# A nanobody against an acidic face of ribosome recycling factor

A surface crowded with carboxylates is a difficult place to bind. Aspartate and glutamate hold water tightly, and a partner that covers them must repay the cost of displacing it. The mostly helical site considered here, on ribosome recycling factor from Rubritalea, mixes many such residues with a few nonpolar ones.

Target sequence, possibly a single domain of the protein: MEPTSVLEEIEMTMEAAIEHMGVEFGSVRTGKASPSLVENVVVDVKSYGSKMKLRELAVITTPEPRQIMIQPYDASTVEDIDRGIREAQLGFNPVNEGKTLRLPIPELTEERRQEMVKRVKSISEDIKVRLRGCRKDGMDSGKKMKAENVLTEDSLRDFEAEVQEITNKYTKQVDEATASKEAEVMTV

Starting nanobody (VHH) sequence: QVQLQESGGGLVQAGDSLRLSCAASGRTDSIRVMGWFRQAPGKEREFVAASRFLTRYADSVKGRFTISRNNAKNTVYLQMNSLKPEDTAVYYCVASDERGETSEENLAEADYWGQGTQVTVSS

Predicted starting complex, target first:
């Protein structure tokens, strides 16, 4: 057991927790348009005789905060794409503009915004619990290494300071990402 | 009280190496973090390197500079290889007690600062 390797593992584990939080935050809907809302919609393209993801059929952009624009590579697929989005039951009503589709994204109600904020806070707290567990494992590893004479009393104190500093770094990242996501959810 | 005295600065050509030293005196038993900042003419002080358990470096010096310590002499060193004109600056030794952190933001408020040593790199 080498102290530098333990510190690197702690940092890697905390980084993985932040990545997991990002995935969980991605599942929390906001009132803002994003290609991710529809890019994985499965479209039954009758002329091709196959089912394809919307991302494979169109350029998906967000020209305005509450609108998605879908520009099919092949204009003949516009009606199939329209149908696929409606069948996905995501609550969107596409507007067919001939060669493109526009997808208005309705605002969340105040009640639903509050529900989403509660979800964001819950995810954040779960991640913080994971960070605290990782910190404790690091501190315990330090004590074990001191007992095994890998660390001295002085180097153990330095090791523990490094563990705490890493923990503070990632806790700050959690707090910042949480505040940012809450602001996105509350934006009208 | 802790006093920090830098030495080893000078005028060198691009591509040369230089080694800075910083000797700490006084009540040095409380020092846990030592490091280096630098200040080029007309610019703000910027972080260079720090040492506690881990060593940390500014991106601009990674792979070229190495910080090391000799605890018996209460001395920290900065080995500067492959020097560039952009490295021209006054280099300051810094130290902080166990409550200090190695992050550049926190070390900028370190308890103790040396007077600095000039490094000039000509092309």
């Amino acid at each position: 057991m080498e102290p530098t390797s333990v510190l690197e593992e702690i940092e890697m584990t905390m980084e993985a927790a932040i990545e997991h939080m990002g995935v969980e935050f991605g599942s929390v809907r906001t009132g803002k348009a994003s290609p991710s809302l529809v890019e994985n919609v499965v479209v039954d393209v009758k002329s091709y005789g196959s089912k394809m993801k919307l991302r494979e059929l169109a350029v998906i952009t967000t020209p305005e905060p509450r609108q998605i624009m879908i520009q099919p590579y092949d204009a003949s697929t516009v009606e199939d794409i329209d149908r696929g989005i409606r069948e996905a039951q995501l609550g969107f009503n596409p507007v067919n503009e001939g060669k493109t589709l526009r997808l208005p994204i309705p605002e969340l109600t105040e009640e639903r915004r509050q529900e989403m904020v509660k979800r964001v806070k819950s995810i954040s707290e779960d991640i913080k619990v994971r960070l605290r567990g990782c910190r404790k494992d690091g501190m315990d590893s330090g004590k074990k290494m001191k007992a095994e004479n890998v660390l001295t009393e002085d180097s153990l104190r330095d090791f523990e300071a490094e563990v705490q500093e890493i923990t503070n770094k990632y806790t700050k990242q959690v707090d910042e990402a949480t505040a940012s996501k809450e602001a996105e959810v509350m934006t009208v | 009280q802790v006093q920090l005295q830098e030495s080893g600065g000078g005028l060198v050509q691009a591509g040369d190496s230089l080694r800075l030293s910083c000797a700490a005196s006084g009540r040095t038993d409380s020092i846990r973090v030592m490091g280096w900042f630098r200040q080029a003419p007309g610019k703000e002080r910027e972080f260079v390197a720090a040492s506690r358990f881990l060593t940390r470096y500014a991106d601009s010096v990674k792979g070229r500079f190495t910080i090391s310590r000799n605890n018996a002499k209460n001395t920290v060193y900065l080995q500067m290889n492959s020097l560039k004109p952009e490295d021209t600056a006054v280099y300051y030794c810094v130290a902080s007690d166990e409550r200090g952190e190695t992050s550049e933001e926190n070390l900028a408020e370190a308890d103790y600062w040396g007077q600095g040593t000039q490094v000039t790199v000509s092309s």

Numbering runs sequentially along each chain, without an antibody numbering scheme. All structures and outcomes here are computer predictions, and none is a measurement. Each candidate is made from the best design so far, the baseline, and compared with it. The first baseline is the starting nanobody, which the calculation cannot place reliably on the target.

## CDR3 and binder position 53

Q: What happens when CDR3 takes two changes, glutamate 101 to glycine and serine 103 to alanine?

A: Predicted binding is improved, and this candidate becomes the baseline. The nanobody now has a well-defined position, with its Gly101 grazing target Ala161 and its Ala103 backbone hydrogen bonding to target Glu165. Removing a negative charge near an acidic surface plausibly helps, but this comparison cannot divide the credit between the changes.

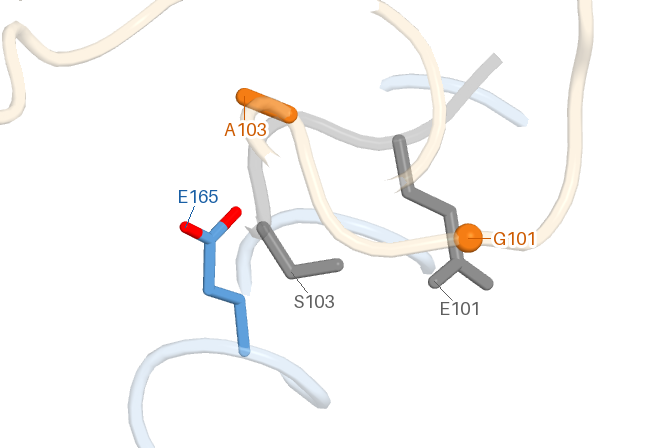
Glutamate 101 to glycine and serine 103 to alanine near target Glu165, with the old binder laid onto the new pose; old side chains are gray, new ones orange and target residues blue. Throughout, dashed lines are the polar contacts of just the one model drawn; some don't hold up in repeat predictions, and the text doesn't count them.

Q: How does phenylalanine 53 to tyrosine, in CDR2, fare?

A: The predicted effect is strongly negative. In the baseline, binder Phe53 nestles against target Pro3, Leu7, Asp158, Phe159 and Glu162, and its backbone hydrogen bonds to Glu162. With tyrosine, no reliable pose emerges. The added hydroxyl may lack room or a partner in this partly nonpolar patch, so phenylalanine stays.

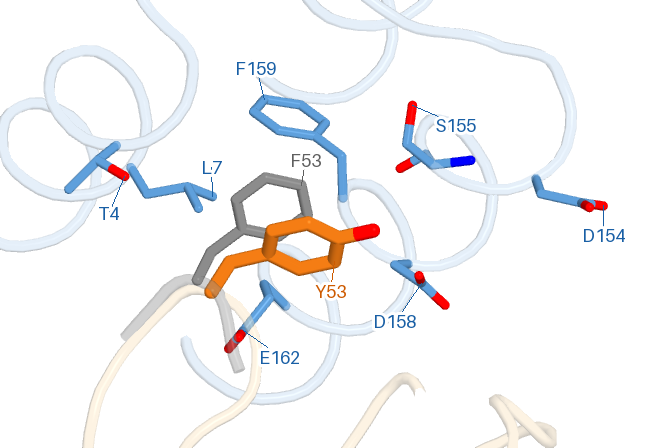
Phenylalanine 53 to tyrosine, overlaid on the baseline pose, near target Leu7, Asp158, Phe159 and Glu162.

Q: And phenylalanine 53 to histidine?

A: This is strongly disfavored by the calculation too, and the binder's placement becomes uncertain. Histidine keeps a flat ring, but a smaller and more polar one. Taken with tyrosine, it suggests that the patch around target Leu7 and Phe159 prefers a wholly nonpolar ring.

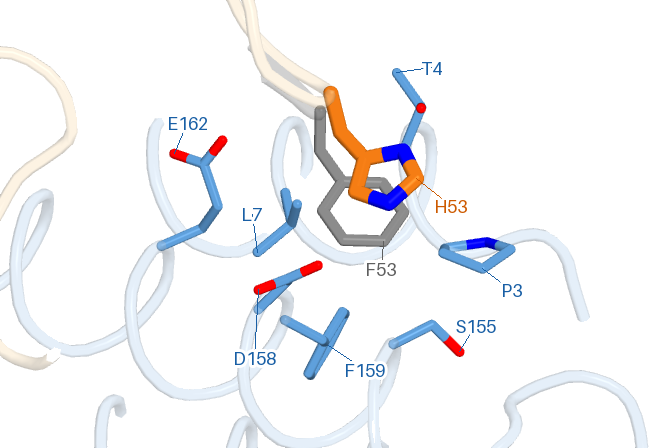
Histidine in place of phenylalanine 53, overlaid on the baseline pose, with target Pro3, Leu7 and Phe159.

Q: What does threonine 102 to valine do in CDR3?

A: It is expected to hurt badly. Binder Thr102 rests against target Glu165, whereas the valine candidate has no dependable pose. The two side chains are nearly the same shape, so the likely trouble is a methyl replacing a hydroxyl beside a carboxylate. Threonine is retained.

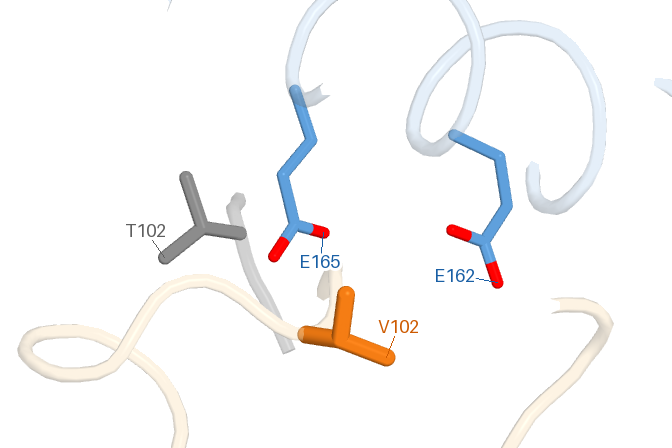
Threonine 102 to valine, overlaid on the baseline pose, beside target Glu162 and Glu165.

## The CDR1 and CDR2 side chains

Q: What is the effect of arginine 32 to lysine, in CDR1?

A: Predicted binding is reduced, and the change is dropped. Binder Arg32 lies against target Asp154 and forms salt bridges with both Asp154 and Asp158. Lysine keeps the charge, yet the complex is no longer modelled with confidence. Arginine's longer reach and broad guanidinium group probably suit the two carboxylates better than a single amino group does.

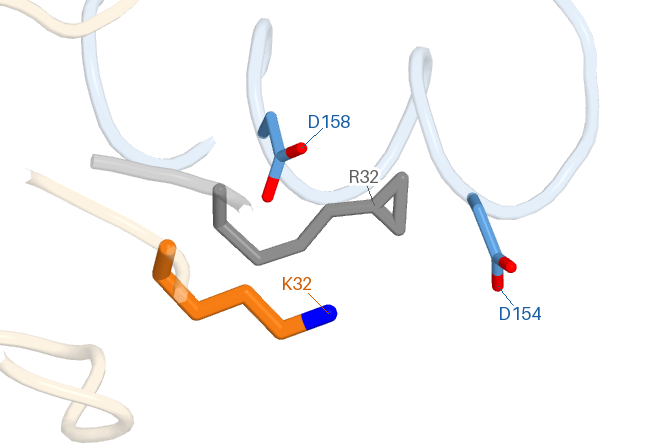
Arginine 32 to lysine, with target Asp154 and Asp158.

Q: How does the calculation treat arginine 56 to threonine, in CDR2?

A: It disfavors the change. Binder Arg56 makes salt bridges with target Glu162 and Glu165 and also leans on Glu165. Threonine is short and neutral, so it cannot supply those ion pairs, which probably explains why the pose becomes doubtful. The baseline stands.

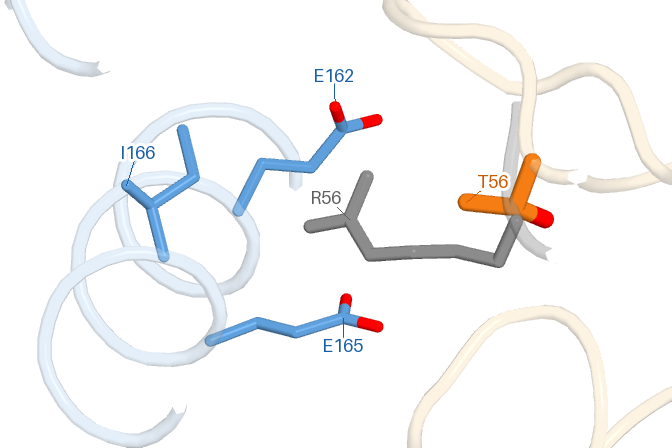
Arginine 56 to threonine, near target Glu162, Glu165 and Ile166.

Q: What about leucine 54 to serine, in the same loop?

A: This is predicted to be very harmful. Binder Leu54 contacts target Leu7, Glu162 and Ile166, while its backbone hydrogen bonds to Glu162. With serine, the calculation finds no convincing arrangement. A small polar group would leave the two nonpolar target side chains poorly covered, so the loss of packing is the likely cause.

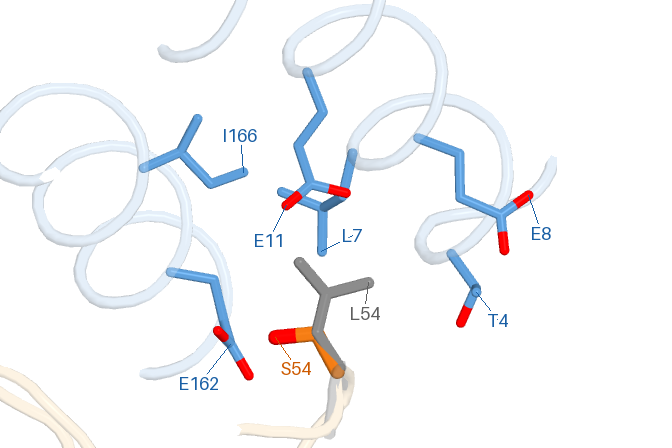
Leucine 54 to serine, overlaid on the baseline pose, among target Leu7, Glu11, Glu162 and Ile166.

Q: What comes of pairing arginine 52 to leucine, in CDR2, with arginine 99 to tyrosine, in CDR3?

A: The predicted effect is negative, and neither change is kept. In the baseline, binder Arg52 sits against target Glu162 and forms salt bridges with Glu162 and Glu165, while binder Arg99 pairs with target Asp154. The candidate gives up both charges and has no secure pose. Either change, or both, could be responsible.

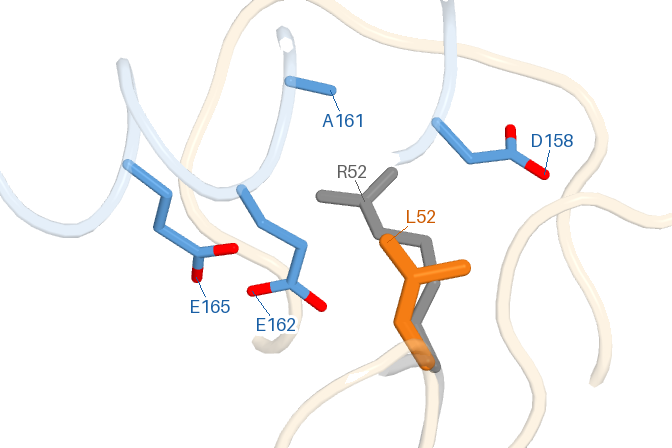
Arginine 52 to leucine, near target Asp158, Glu162 and Glu165.

Q: And arginine 52 to isoleucine together with phenylalanine 53 to aspartate?

A: Predicted binding is greatly reduced, with no trustworthy placement. Isoleucine cannot reproduce the salt bridges to target Glu162 and Glu165. Aspartate removes the ring that meets target Leu7 and Phe159 and would bring a negative charge close to Asp158 and Glu162. Both look unfavorable, though their separate costs are unknown.

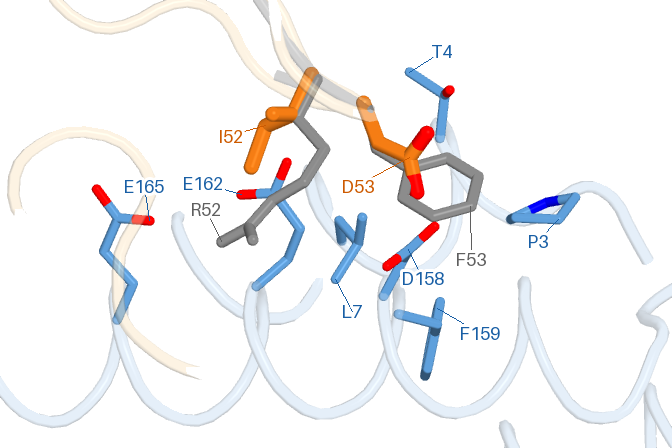
Arginine 52 to isoleucine and phenylalanine 53 to aspartate, overlaid on the baseline pose, with target Leu7, Phe159, Glu162 and Glu165.

## The CDR3 loop

Q: How does threonine 102 to tyrosine turn out?

A: The calculation strongly disfavors it. Threonine's contact with target Glu165 gives way to an unresolved pose. Tyrosine has a hydroxyl, but carries it at the end of a large ring that may not fit between the loop and the target helix. Thr102 remains in the baseline.

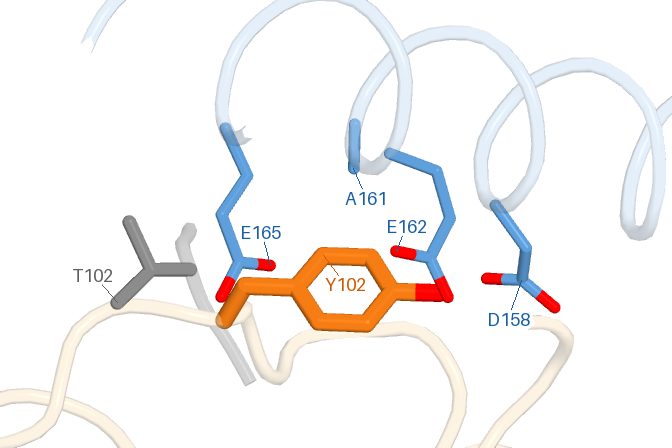
Threonine 102 to tyrosine, overlaid on the baseline pose, near target Ala161, Glu162 and Glu165.

Q: What follows from arginine 99 to serine?

A: The change is predicted to be helpful and is carried forward. Binder Arg99 has a salt bridge with target Asp154, whereas Ser99 only brushes Asp154, Arg157 and Asp158. The backbone hydrogen bond from binder Ala103 to target Glu165 also disappears, so the contacts do not explain the gain. Possibly serine avoids crowding or repulsion from target Arg157.

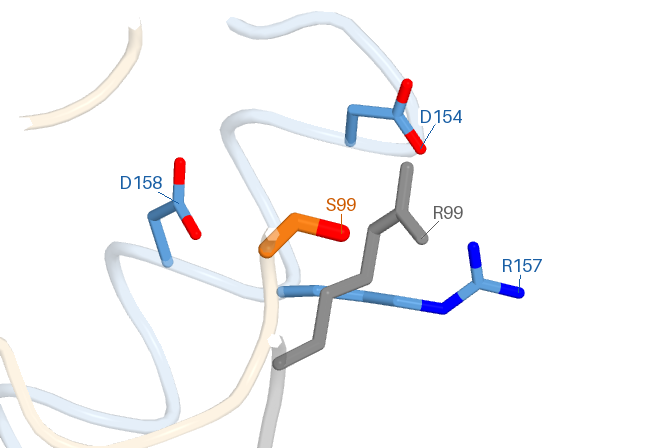
Arginine 99 to serine, with target Asp154, Arg157 and Asp158.

Q: What does threonine 102 to serine do?

A: Predicted binding is greatly improved, making this the new baseline. Ser102 touches target Glu165 more lightly than threonine does, and the hydrogen bond from the binder's Ala103 backbone to Glu165 returns. Elsewhere, binder Phe53 loses a backbone hydrogen bond to target Thr4 and its packing against Leu151. Shedding a methyl while keeping the hydroxyl may let the loop settle better. That reading also fits the results for valine, which lacks the hydroxyl, and tyrosine, which is much bulkier.

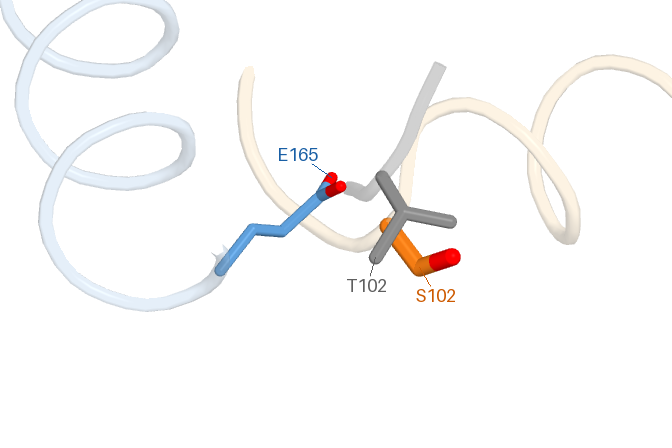
Threonine 102 to serine, beside target Glu165.

## Contacts across the three loops

Q: How does arginine 32 to leucine fare alongside glycine 100 to asparagine, in CDR3?

A: The pair is expected to hurt greatly and is set aside. In this baseline, binder Arg32 rests on target Asp154 and forms a salt bridge with Asp158, which also takes a hydrogen bond from the binder's Gly100 backbone. The candidate cannot be placed with confidence. Leucine removes the charge, and asparagine may crowd the backbone's approach, but the two effects cannot be separated.

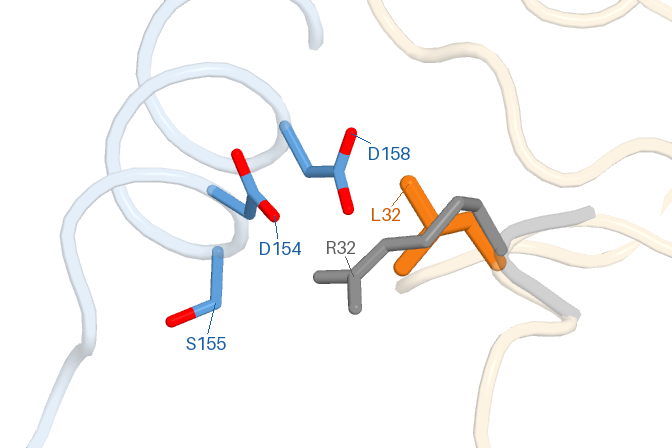
Arginine 32 to leucine, overlaid on the baseline pose, near target Asp154, Ser155 and Asp158.

Q: What happens with alanine 103 to serine, which restores the starting residue?

A: The predicted effect is negative, so alanine stays. The backbone hydrogen bond from position 103 to target Glu165 is lost, leaving only a glancing contact. Binder Ser102 gains a hydrogen bond to Glu165, Arg56 gains packing against it, and the Phe53 backbone bonds to target Thr4, yet these additions do not compensate. Alanine may better support the loop shape that presents its backbone to Glu165.

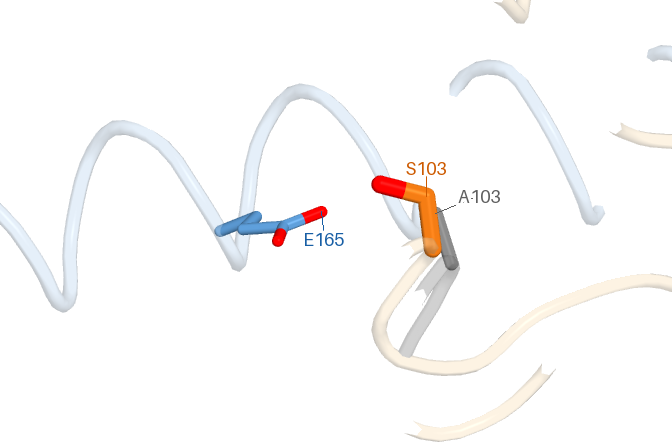
Alanine 103 to serine, next to target Glu165.

Q: What about arginine 32 to asparagine combined with glycine 100 to proline?

A: Predicted binding drops sharply, and the pose is again indeterminate. Asparagine is too short and lacks the charge to replace the salt bridge with target Asp158. Proline has no backbone NH to donate to that aspartate, and it stiffens the loop. Either loss could account for the result.

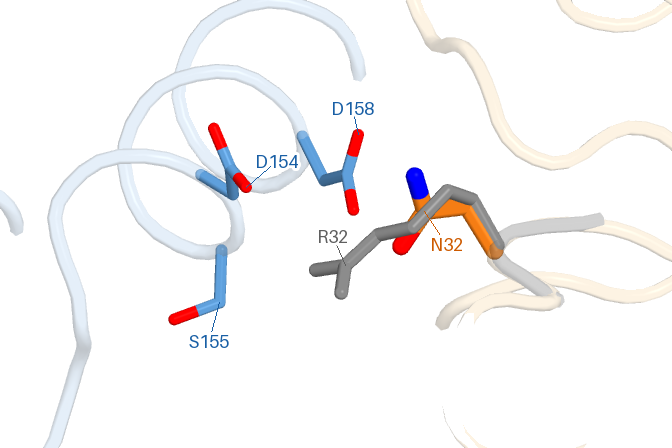
Arginine 32 to asparagine, overlaid on the baseline pose, with target Asp154, Ser155 and Asp158.

Q: How does leucine 54 to alanine compare with the baseline?

A: It is strongly disfavored by the calculation. Binder Leu54 here contacts target Leu7, Glu11, Glu162 and Ile166 and keeps its backbone bond to Glu162, while the alanine candidate has no clear pose. Alanine is nonpolar yet fares poorly, as serine does, suggesting that this position needs enough bulk to reach Leu7 and Ile166.

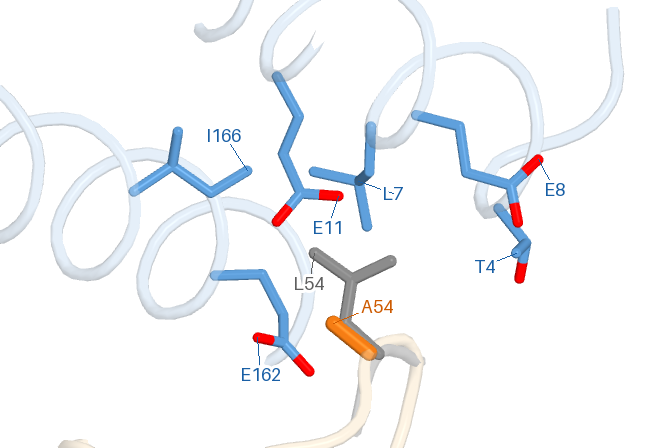
Leucine 54 to alanine, overlaid on the baseline pose, among target Leu7, Glu11, Glu162 and Ile166.

Q: What is the result of arginine 56 to serine with serine 102 to alanine?

A: Together they are predicted to be very harmful, and the baseline is kept. Binder Arg56's salt bridges to target Glu162 and Glu165 vanish, and Ser56 makes no consistent contact with the target. Binder Ala102 packs against Glu165 more than serine does, but has no hydroxyl. The earlier threonine result makes position 56 a likely contributor, although position 102 may share the blame.

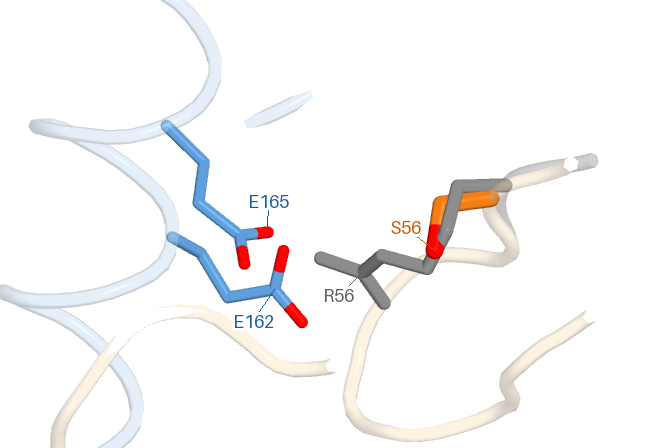
Arginine 56 to serine, near target Glu162 and Glu165.

## The complete interface

The best design carries arginine 99 to serine, glutamate 101 to glycine, threonine 102 to serine and serine 103 to alanine, all in CDR3. Its predicted binding is greatly improved over the start, and its interface is modelled with confidence.

Final sequence: QVQLQESGGGLVQAGDSLRLSCAASGRTDSIRVMGWFRQAPGKEREFVAASRFLTRYADSVKGRFTISRNNAKNTVYLQMNSLKPEDTAVYYCVASDESGGSAEENLAEADYWGQGTQVTVSS

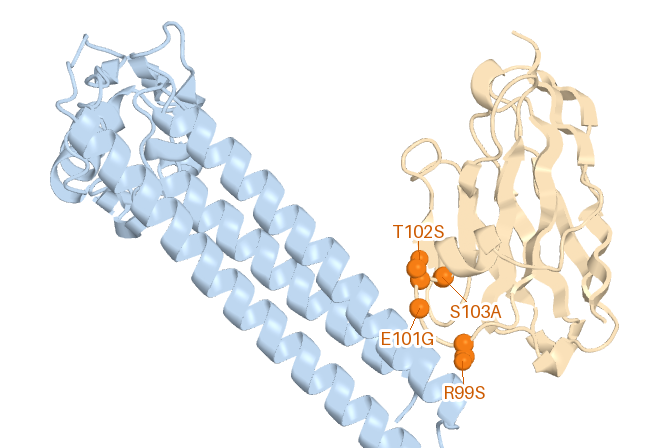
The whole final complex, with the target pale blue, the binder pale orange and side chains that differ from the start as orange spheres.

The predictions favor a binder with a nonpolar center and well-placed arginines around it. Binder Phe53 supplies a nonpolar ring for target Pro3, Leu7 and Phe159, and Leu54 supplies a bulky aliphatic side chain for Leu7 and Ile166. Both backbones hydrogen bond to target Glu162. Binder Arg32 pairs with target Asp158, while Arg52 and Arg56 each bridge Glu162 and Glu165, though Arg52 is never changed alone.

In CDR3, the calculation favors small residues. Binder Ser99 ends up packed against target Asp154 and hydrogen bonded to Arg157, and the backbones of Gly100 and Ala103 bond to Asp158 and Glu165 respectively. Position 102 does best with serine's small, polar side chain.

The changes to avoid, by these predictions, are polar rings at binder position 53, small side chains at 54, valine or tyrosine at 102, serine at 103 and loss of the arginines at 32, 56 and probably 52. Positive charge is not favored everywhere on this acidic face: at position 99, serine is predicted to do better than an arginine that makes a salt bridge.